Mutating a helical minibinder against an Aliarcobacter butzleri protein

The target was a bacterial mobilisation domain-containing protein from Aliarcobacter butzleri, possibly just one domain of it.

Target sequence: MEKRFKRIMFWVDRETFENLEKQRKLSKVSTTNASYLRNLINTRAKNKDLKLISKRMQLNSEVLLDMYGIATNINQIAHALNRDSFHKFDEEKFYEKTEVLTKEVQEIIIELKTQNSYLKGLL

Starting binder, 93 residues: DDDDDDDEEDSAEKFQAVLKFLIKVIIKLIDYIIEKAKEVDDDDDDDDDDEDFIFAMLDVVIVEFRMLLKILRKFNKEIKEEIDDDDDDDDED

Structure prediction before any mutation:
């Protein structure tokens, strides 16, 4: 797998070089100027992405709370209704459908947690 | 001089909006099921129609969650690939 694509070389004047090193050291992001410049270019292109990543993680966390509640409520309802019997409801069909729904909700919870873990790694 | 990034943001915002809507539907459906379970004693005129409605709603919600799950897994794969690409490279000499 090819890790590098193109090399870029250019001269800078003294003031530009000193500003670059000052900004790199203050940022504490990179130990090399090449890495810092690459990060700066990519971050500039992704500047909205970083804010959106944080917002998306917050929204995912809010949705996770609701999904946990839904999963719990469905399971509790299915057990309670199974004990009391539905006179008019097909009890076996209802239980089957709520089990399927619960499984889908739980898998979405797992993937939302995974997404937040990945997004945190991008911050 | 605009926002190239809006396309990717649009897709994520739409996904979250749909997910929030489905959550609201599920909460209301749960409340409706509880109410109907409390009525199950006597009054049985509309129970078959209510049952059919409840099962149809459950089927729709299940299908929508499955579609969202597939989309969410695709997002997670793409984010993971982006993480791996960012991590490779650079030597200071």
């Amino acid at each position: 797998m090819e890790k590098r694509f193109k090399r870029i070389m250019f001269w800078v004047d003294r003031e530009t070089f000193e500003n670059l090193e000052k900004q790199r050291k203050l940022s504490k992001v990179s130990t090399t100027n090449a890495s810092y410049l690459r990060n700066l270019i990519n971050t500039r292109a992704k500047n909205k992405d970083l804010k959106l990543i944080s917002k998306r993680m917050q929204l995912n966390s809010e949705v996770l709370l609701d999904m946990y509640g839904i999963a719990t409520n469905i399971n509790q309802i299915a057990h309670a209704l199974n004990r009391d019997s539905f006179h008019k409801f097909d009890e076996e069909k209802f239980y089957e459908k709520t089990e399927v729904l619960t499984k889908e909700v739980q898998e979405i919870i797992i993937e939302l947690k995974t997404q937040n873990s990945y997004l945190k790694g991008l911050l | 001089d605009d926002d190239d990034d809006d396309d990717e943001e649009d897709s994520a915002e739409k996904f979250q909006a749909v997910l929030k809507f489905l959550i609201k539907v599920i909460i209301k459906l749960i409340d409706y099921i509880i109410e109907k379970a409390k009525e199950v004693d006597d009054d049985d005129d509309d129970d078959d129609d209510d049952e059919d409605f409840i099962f149809a709603m459950l089927d729709v919600v299940i299908v929508e969650f499955r579609m969202l799950l597939k989309i969410l897994r695709k997002f997670n794969k793409e984010i993971k690939e982006e993480i791996d690409d960012d991590d490779d490279d650079d030597d200071e000499d």

No experiments were involved; all structures and binding effects here were computational predictions.

The binder lay against the target with its second and third helices. On helix 2, Leu19, Ile23, Ile26 and Ile30 followed a target helix from Val63 to Ile77. Helix 3 ran from the target's Phe89 past Phe94, Leu101 and Ile108 to Leu122, with the binder's Asp59, Arg66 and Arg73 forming salt bridges along the way. Each mutant was made from, and compared with, the best design so far, called the working design.

Mutant 1. E8R, F65Y and I83N yielded a much looser predicted binder. On helix 3, Phe65 had rested on the target's Leu101, Val105 and Ile108. Tyrosine also reached the target's Met67 and Ile70, but brought a hydroxyl into greasy surroundings, a plausible cost. Further along, Asn83 lost isoleucine's contact with target Tyr118. Position 8, on helix 1, made no lasting contact either way.

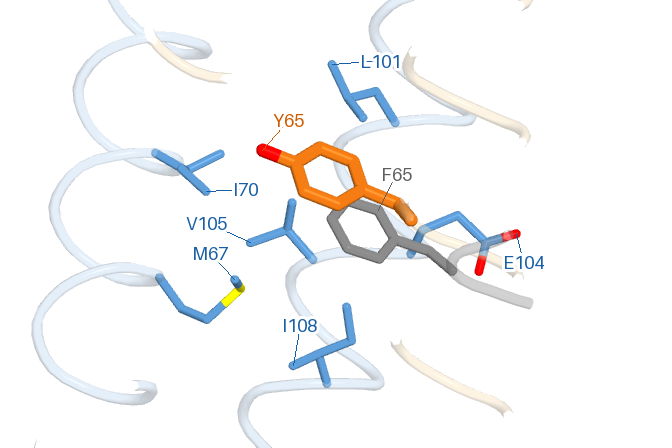
F65Y, with the old side chain gray, the new one orange, and target residues including Leu101, Val105 and Ile108 blue. In every panel, a dashed line is a polar contact in that particular model; only those that persist from model to model count as bonds in the text.

Mutant 2. Per the model, Q16G, I23L and D89W probably left recognition intact. On helix 2, Leu23 kept target Asp66 but traded Ile70 for Val63. The binder shifted, losing some hydrophobic packing while its Lys20 gained a salt bridge to target Glu62, perhaps in compensation. Positions 16 and 89 offered little or no contact. The starting design stayed.

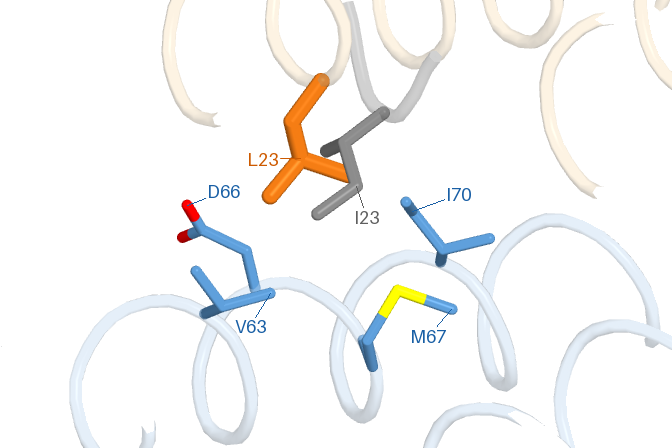
I23L beside the target's Val63, Asp66, Met67 and Ile70.

Mutant 3. The F55R, L69F and D90G form was predicted to grip about as tightly, and was not adopted. On helix 3, Phe69 covered the same target residues as leucine: Glu107, Ile108 and Glu111. Arg55 lost target Lys93 but still lay against Phe94 and Lys97, presumably using its long carbon chain. The binder shifted, with loop position 90 still away from the target.

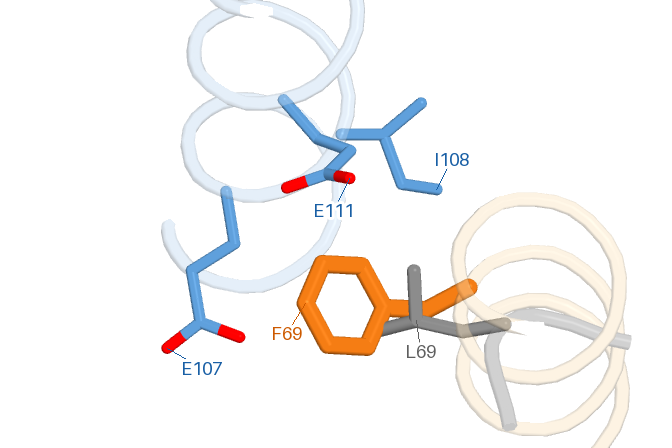
L69F near the target's Glu107, Ile108 and Glu111, with the old binder laid onto the new pose.

Mutant 4. E8D, R73K and E92Q probably made no real difference to predicted binding, and were set aside. Arg73, on helix 3, had formed salt bridges with target Glu107 and Glu111. Lysine kept the Glu107 bridge and only leaned on Glu111, suggesting the full pairing was dispensable. The other mutations lay outside the interface.

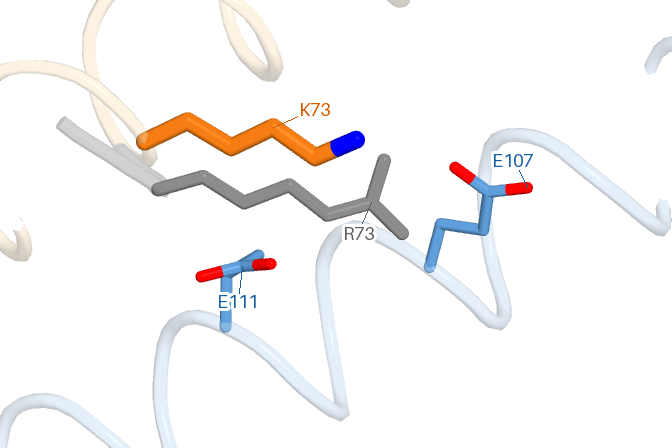
R73K facing the target's Glu107 and Glu111.

Mutant 5. D2E, A37L and I62K yielded a tighter predicted binder, which became the working design. On helix 2, Ala37 had touched target Phe86; in the shifted pose, leucine met Ile77, a fitting hydrophobic partner. On helix 3, Lys62 kept target Val100 but gave up Leu101. Position 2 stayed clear. Leu37 may have seated helix 2 better, but its effect was not isolated.

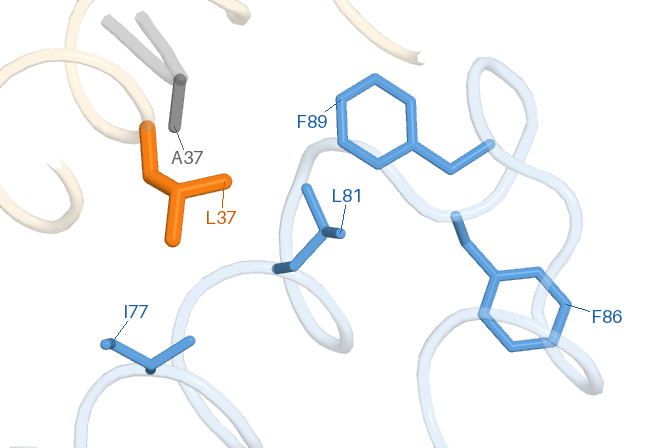
A37L among the target's Ile77, Leu81, Phe86 and Phe89.

Mutant 6. Per the model, K20E, L72F and R73F probably impaired recognition severely. No reliable pose emerged, so only the old contacts offered clues. The binder's Lys20 had paired with target Glu62, which a glutamate would be expected to repel. Its Leu72 had fitted against target Leu112, where a ring might be too bulky, and Phe73 could not replace arginine's salt bridges.

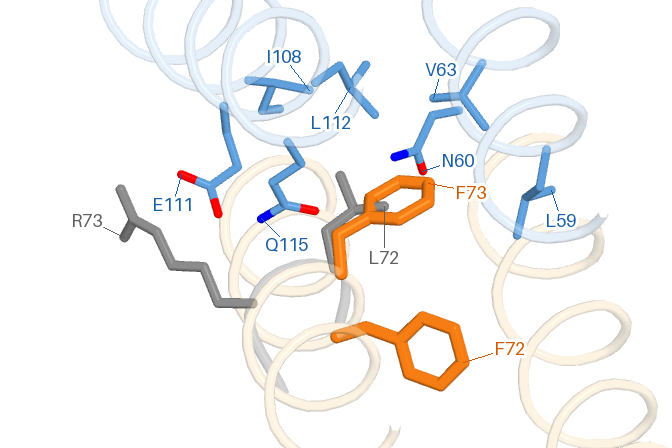
L72F and R73F laid onto the earlier design's pose, near the target's Val63, Ile108, Glu111 and Leu112.

Mutant 7. The I30N, K62L and E82D form was predicted to grip less tightly. On helix 2, Asn30 kept target Asn73 but lost Ile70, as might be expected of a polar replacement for isoleucine. Leu62 added target Leu101 and Glu104 without rescuing the design, while Asp82, late in helix 3, lost a faint touch on target Leu52.

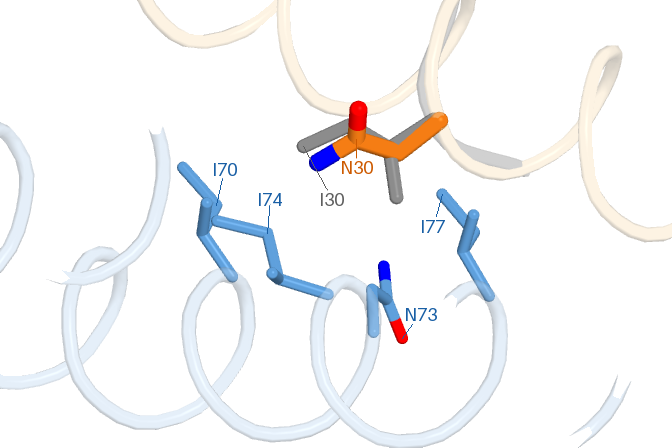
I30N beside the target's Ile70, Asn73, Ile74 and Ile77.

Mutant 8. D5E, L68N and K80E probably impaired binding greatly, by the prediction. On helix 3, Leu68 had packed against target Ile108, whereas asparagine made no lasting contact, a likely cost. Glu80 still lay on target Tyr118 despite the reversed charge. Glu5, on helix 1, lost only a brush with target Lys48.

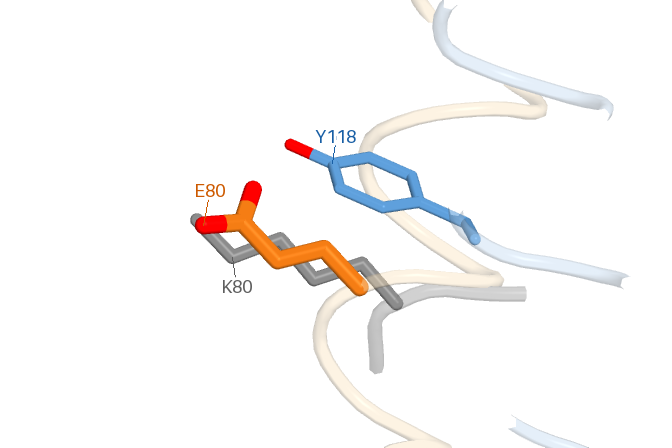
K80E at the target's Tyr118, with the old binder laid onto the new pose.

Mutant 9. I34V, L37R and D46E yielded a far looser predicted binder. Ile34 had touched the target's Asn73, Gln76 and Ile77; the shorter valine reached none of them. Arg37 left target Ile77 for Phe89, and the binder shifted. Helix 2 had apparently lost its hydrophobic footing around that isoleucine. Loop position 46 remained uninvolved.

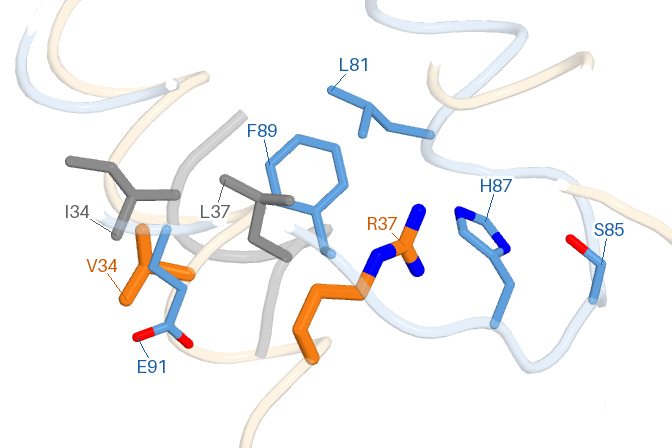
L37R and I34V near the target's Leu81, Ser85 and Phe89, with the old binder laid onto the new pose.

Mutant 10. Per the model, I54V, D59N and L72F, all on helix 3, probably impaired recognition sharply. Val54 still touched target Phe89, but Asn59 reduced the salt bridge with target Lys97 to a hydrogen bond. Phe72 reached target Val63 as well as Leu112, and the binder shifted, pulling its Leu19 off Val63. As in mutant 6, the ring may have been too large.

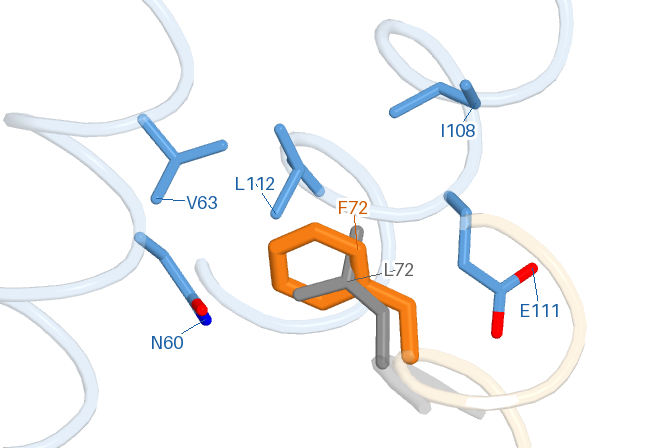
L72F among the target's Asn60, Val63, Ile108, Glu111 and Leu112.

Mutant 11. The E9T, Q16M and E51K form was predicted to grip far less tightly. Glu51, early in helix 3, had lain on target Phe89 and hydrogen-bonded to the backbone of target Asp90. Lysine, whose side chain cannot accept such a bond, lost both, probably loosening this end. In the shifted pose Met16 also left target Leu59; position 9 touched nothing steadily.

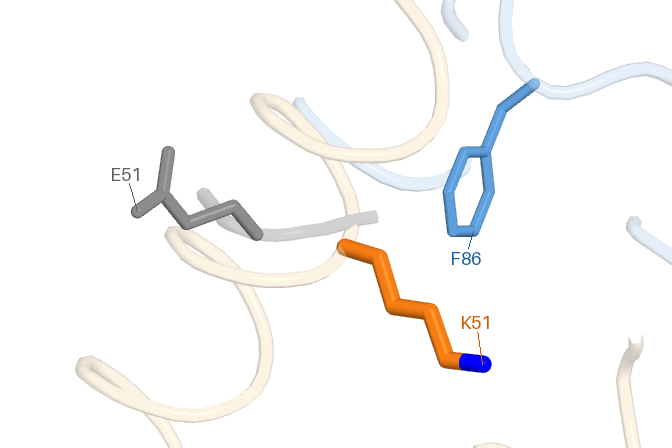
E51K with the target's Phe86, the old binder laid onto the new pose.

Mutant 12. I30F, L58W and D86K probably impaired binding heavily, according to the model. Leu58, on helix 3, had sat against the target's Phe94, Lys97 and Leu101, and tryptophan added Ile77 and Thr98. Phe30 also spread onto target Ile77 and Leu101, as well as Ile74, while Lys86 stayed clear. Despite the added contact, two large rings converging on one patch may have overfilled it.

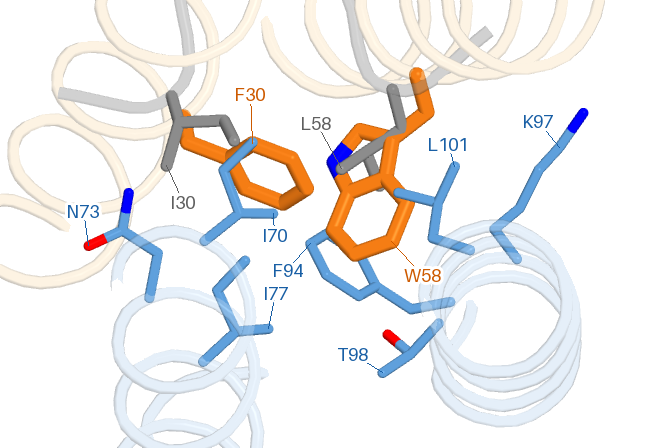
L58W and I30F around the target's Ile70, Ile77, Phe94 and Leu101.

Mutant 13. D5E, D50N and R73M yielded a binder predicted to be about equivalent to the working design, which stayed. Met73 lost arginine's salt bridges but still rested on target Glu111, again suggesting that the charge mattered little. Asn50 only grazed target Phe89, as aspartate had, and Glu5 lost its marginal contact.

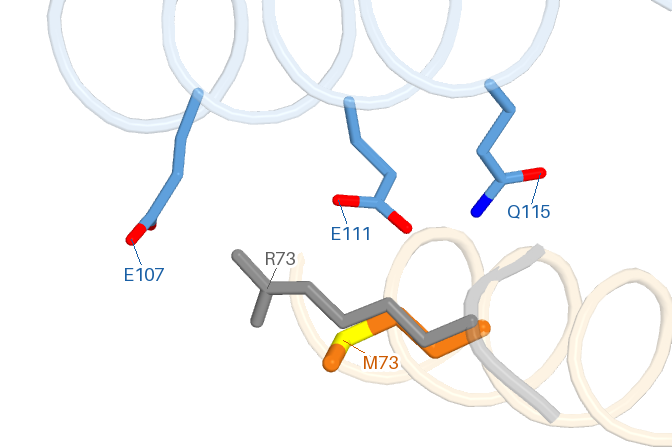
R73M beside the target's Glu107, Glu111 and Gln115.

Mutant 14. Per the model, I26L, D42Q and L58V probably impaired recognition greatly. Val58 kept target Lys97 but fell short of Phe94 and Leu101, likely leaving a hydrophobic gap. Firmer packing of Leu26, on helix 2, against target Ile70 did not compensate. Loop residue Gln42 lost a slight contact with target Lys88.

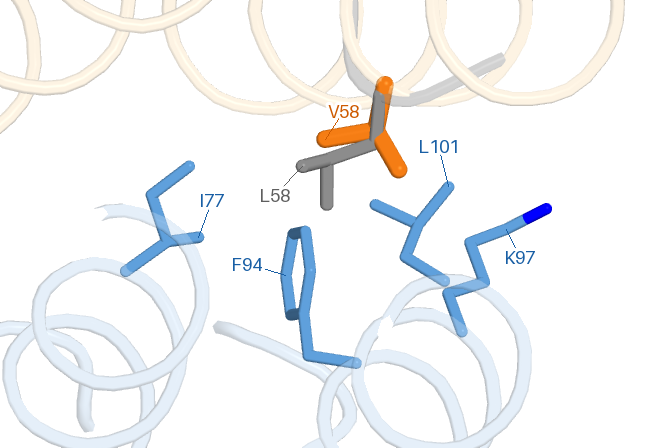
L58V facing the target's Ile77, Phe94, Lys97 and Leu101.

Mutant 15. The I34L, L58R and N76V form was predicted to grip much less tightly. The binder adopted a different pose, with Arg58 away from leucine's largely hydrophobic site and near the like-charged target Arg56. Leu34 lost isoleucine's contacts, and Val76, on helix 3, lost asparagine's hydrogen bond to target Gln115. Any of these could have unseated it.

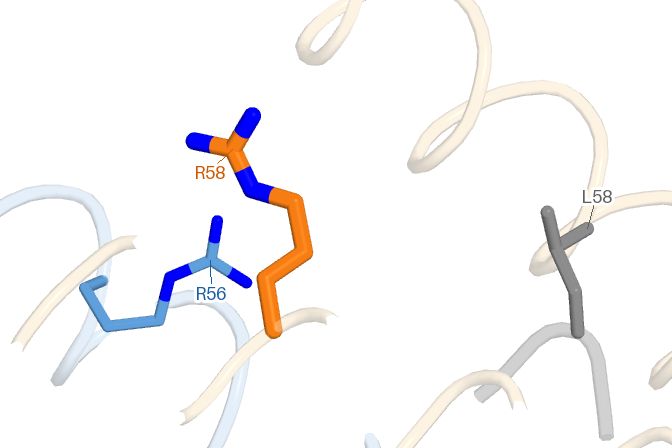
L58R near the target's Arg56, with the old binder laid onto the new pose.

Mutant 16. Q16M, I27F and L58Y probably made little difference to predicted binding, and were not kept. Tyr58 retained leucine's partners and hydrogen-bonded to target Thr98, so a ring could fit here. On helix 2, Phe27 extended from target Ile70 to Gly69 and Asn73, and Met16 stayed on target Leu59. Lost packing by the binder's Leu19 and Ile30 may have offset the gains.

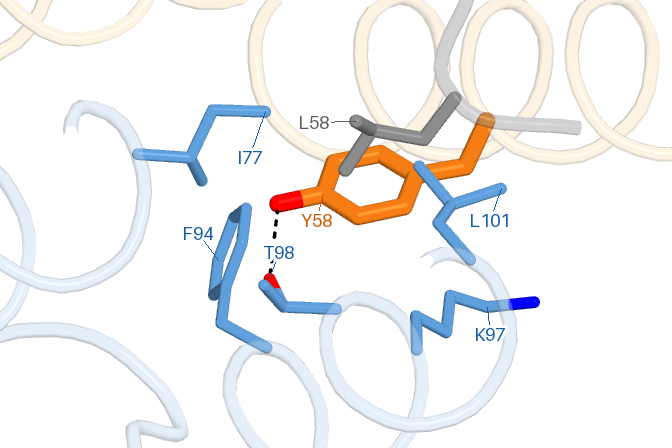
L58Y among the target's Phe94, Lys97, Thr98 and Leu101.

Mutant 17. D5E, L37F and L69R yielded a much looser predicted binder. Phe37 kept target Ile77 and added Phe86, Phe89 and Phe94. Arg69 gained a salt bridge to target Glu104 but abandoned Ile108 and Glu111. Since mutant 13 had tolerated D5E, lost hydrophobic cover at 69 or crowding at 37 seemed likelier causes.

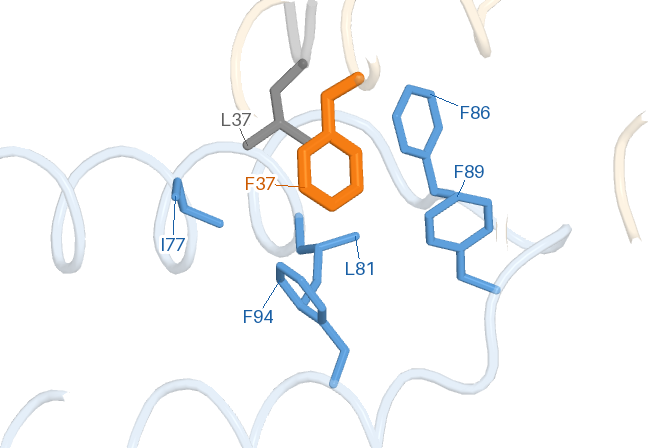
L37F among the target's Ile77, Phe86, Phe89 and Phe94.

Mutant 18. Per the model, L58M, R73K and I79F probably enhanced recognition, and this became the working design. Flexible Met58 kept leucine's partners and added target Thr98. Late in helix 3, Phe79 retained target Leu52 and Arg56 and also reached Ile53 and Leu119. Lys73 leaned on target Glu111 without salt bridges. Better filling at 58, 79 or both plausibly explained the gain.

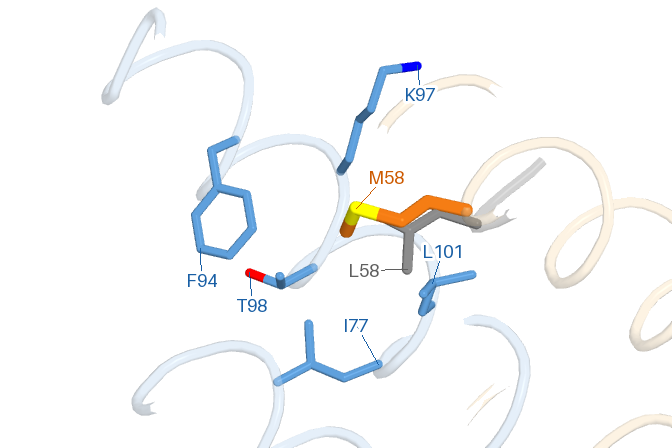
L58M among the target's Phe94, Lys97, Thr98 and Leu101.

Mutant 18 was the best design overall, predicted to bind far better than the start, with a confidently modelled interface. It carried D2E, A37L, L58M, I62K, R73K and I79F.

Final binder: DEDDDDDEEDSAEKFQAVLKFLIKVIIKLIDYIIEKLKEVDDDDDDDDDDEDFIFAMMDVVKVEFRMLLKILKKFNKEFKEEIDDDDDDDDED

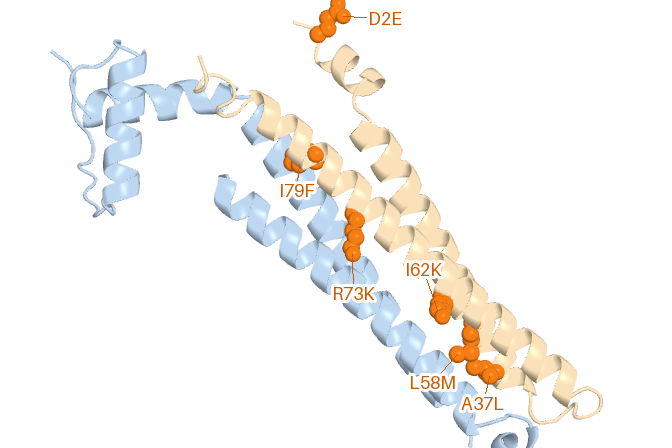
The final complex, with the target pale blue, the binder pale orange, and side chains that differ from the start as orange spheres.

The predictions favored well-fitted hydrophobic side chains along both binding helices, although mutations always came in groups, so individual preferences remained inferences. On helix 2, they favored isoleucine at 30 and 34 and leucine at 37, covering the target from Asn73 to Phe94. On helix 3, they favored methionine at 58 against target Phe94 and Leu101, with leucine or tyrosine also workable. Phe65, Leu68, Leu69 and Leu72 covered the target's hydrophobic strip from Leu101 to Leu112, and Phe79 suited the patch around target Leu52 and Leu119.

The polar contacts that appeared worth keeping were binder Lys20 with target Glu62, binder Glu51 with the backbone of target Asp90, and binder Asp59 with target Lys97. Position 73 accepted arginine, lysine or methionine. The predictions disfavored designs with polar or charged replacements at 30, 37, 65, 68 or 69, valine or arginine at 58, valine or leucine at 34, phenylalanine at 37 or 72, or large rings at 30 and 58 together.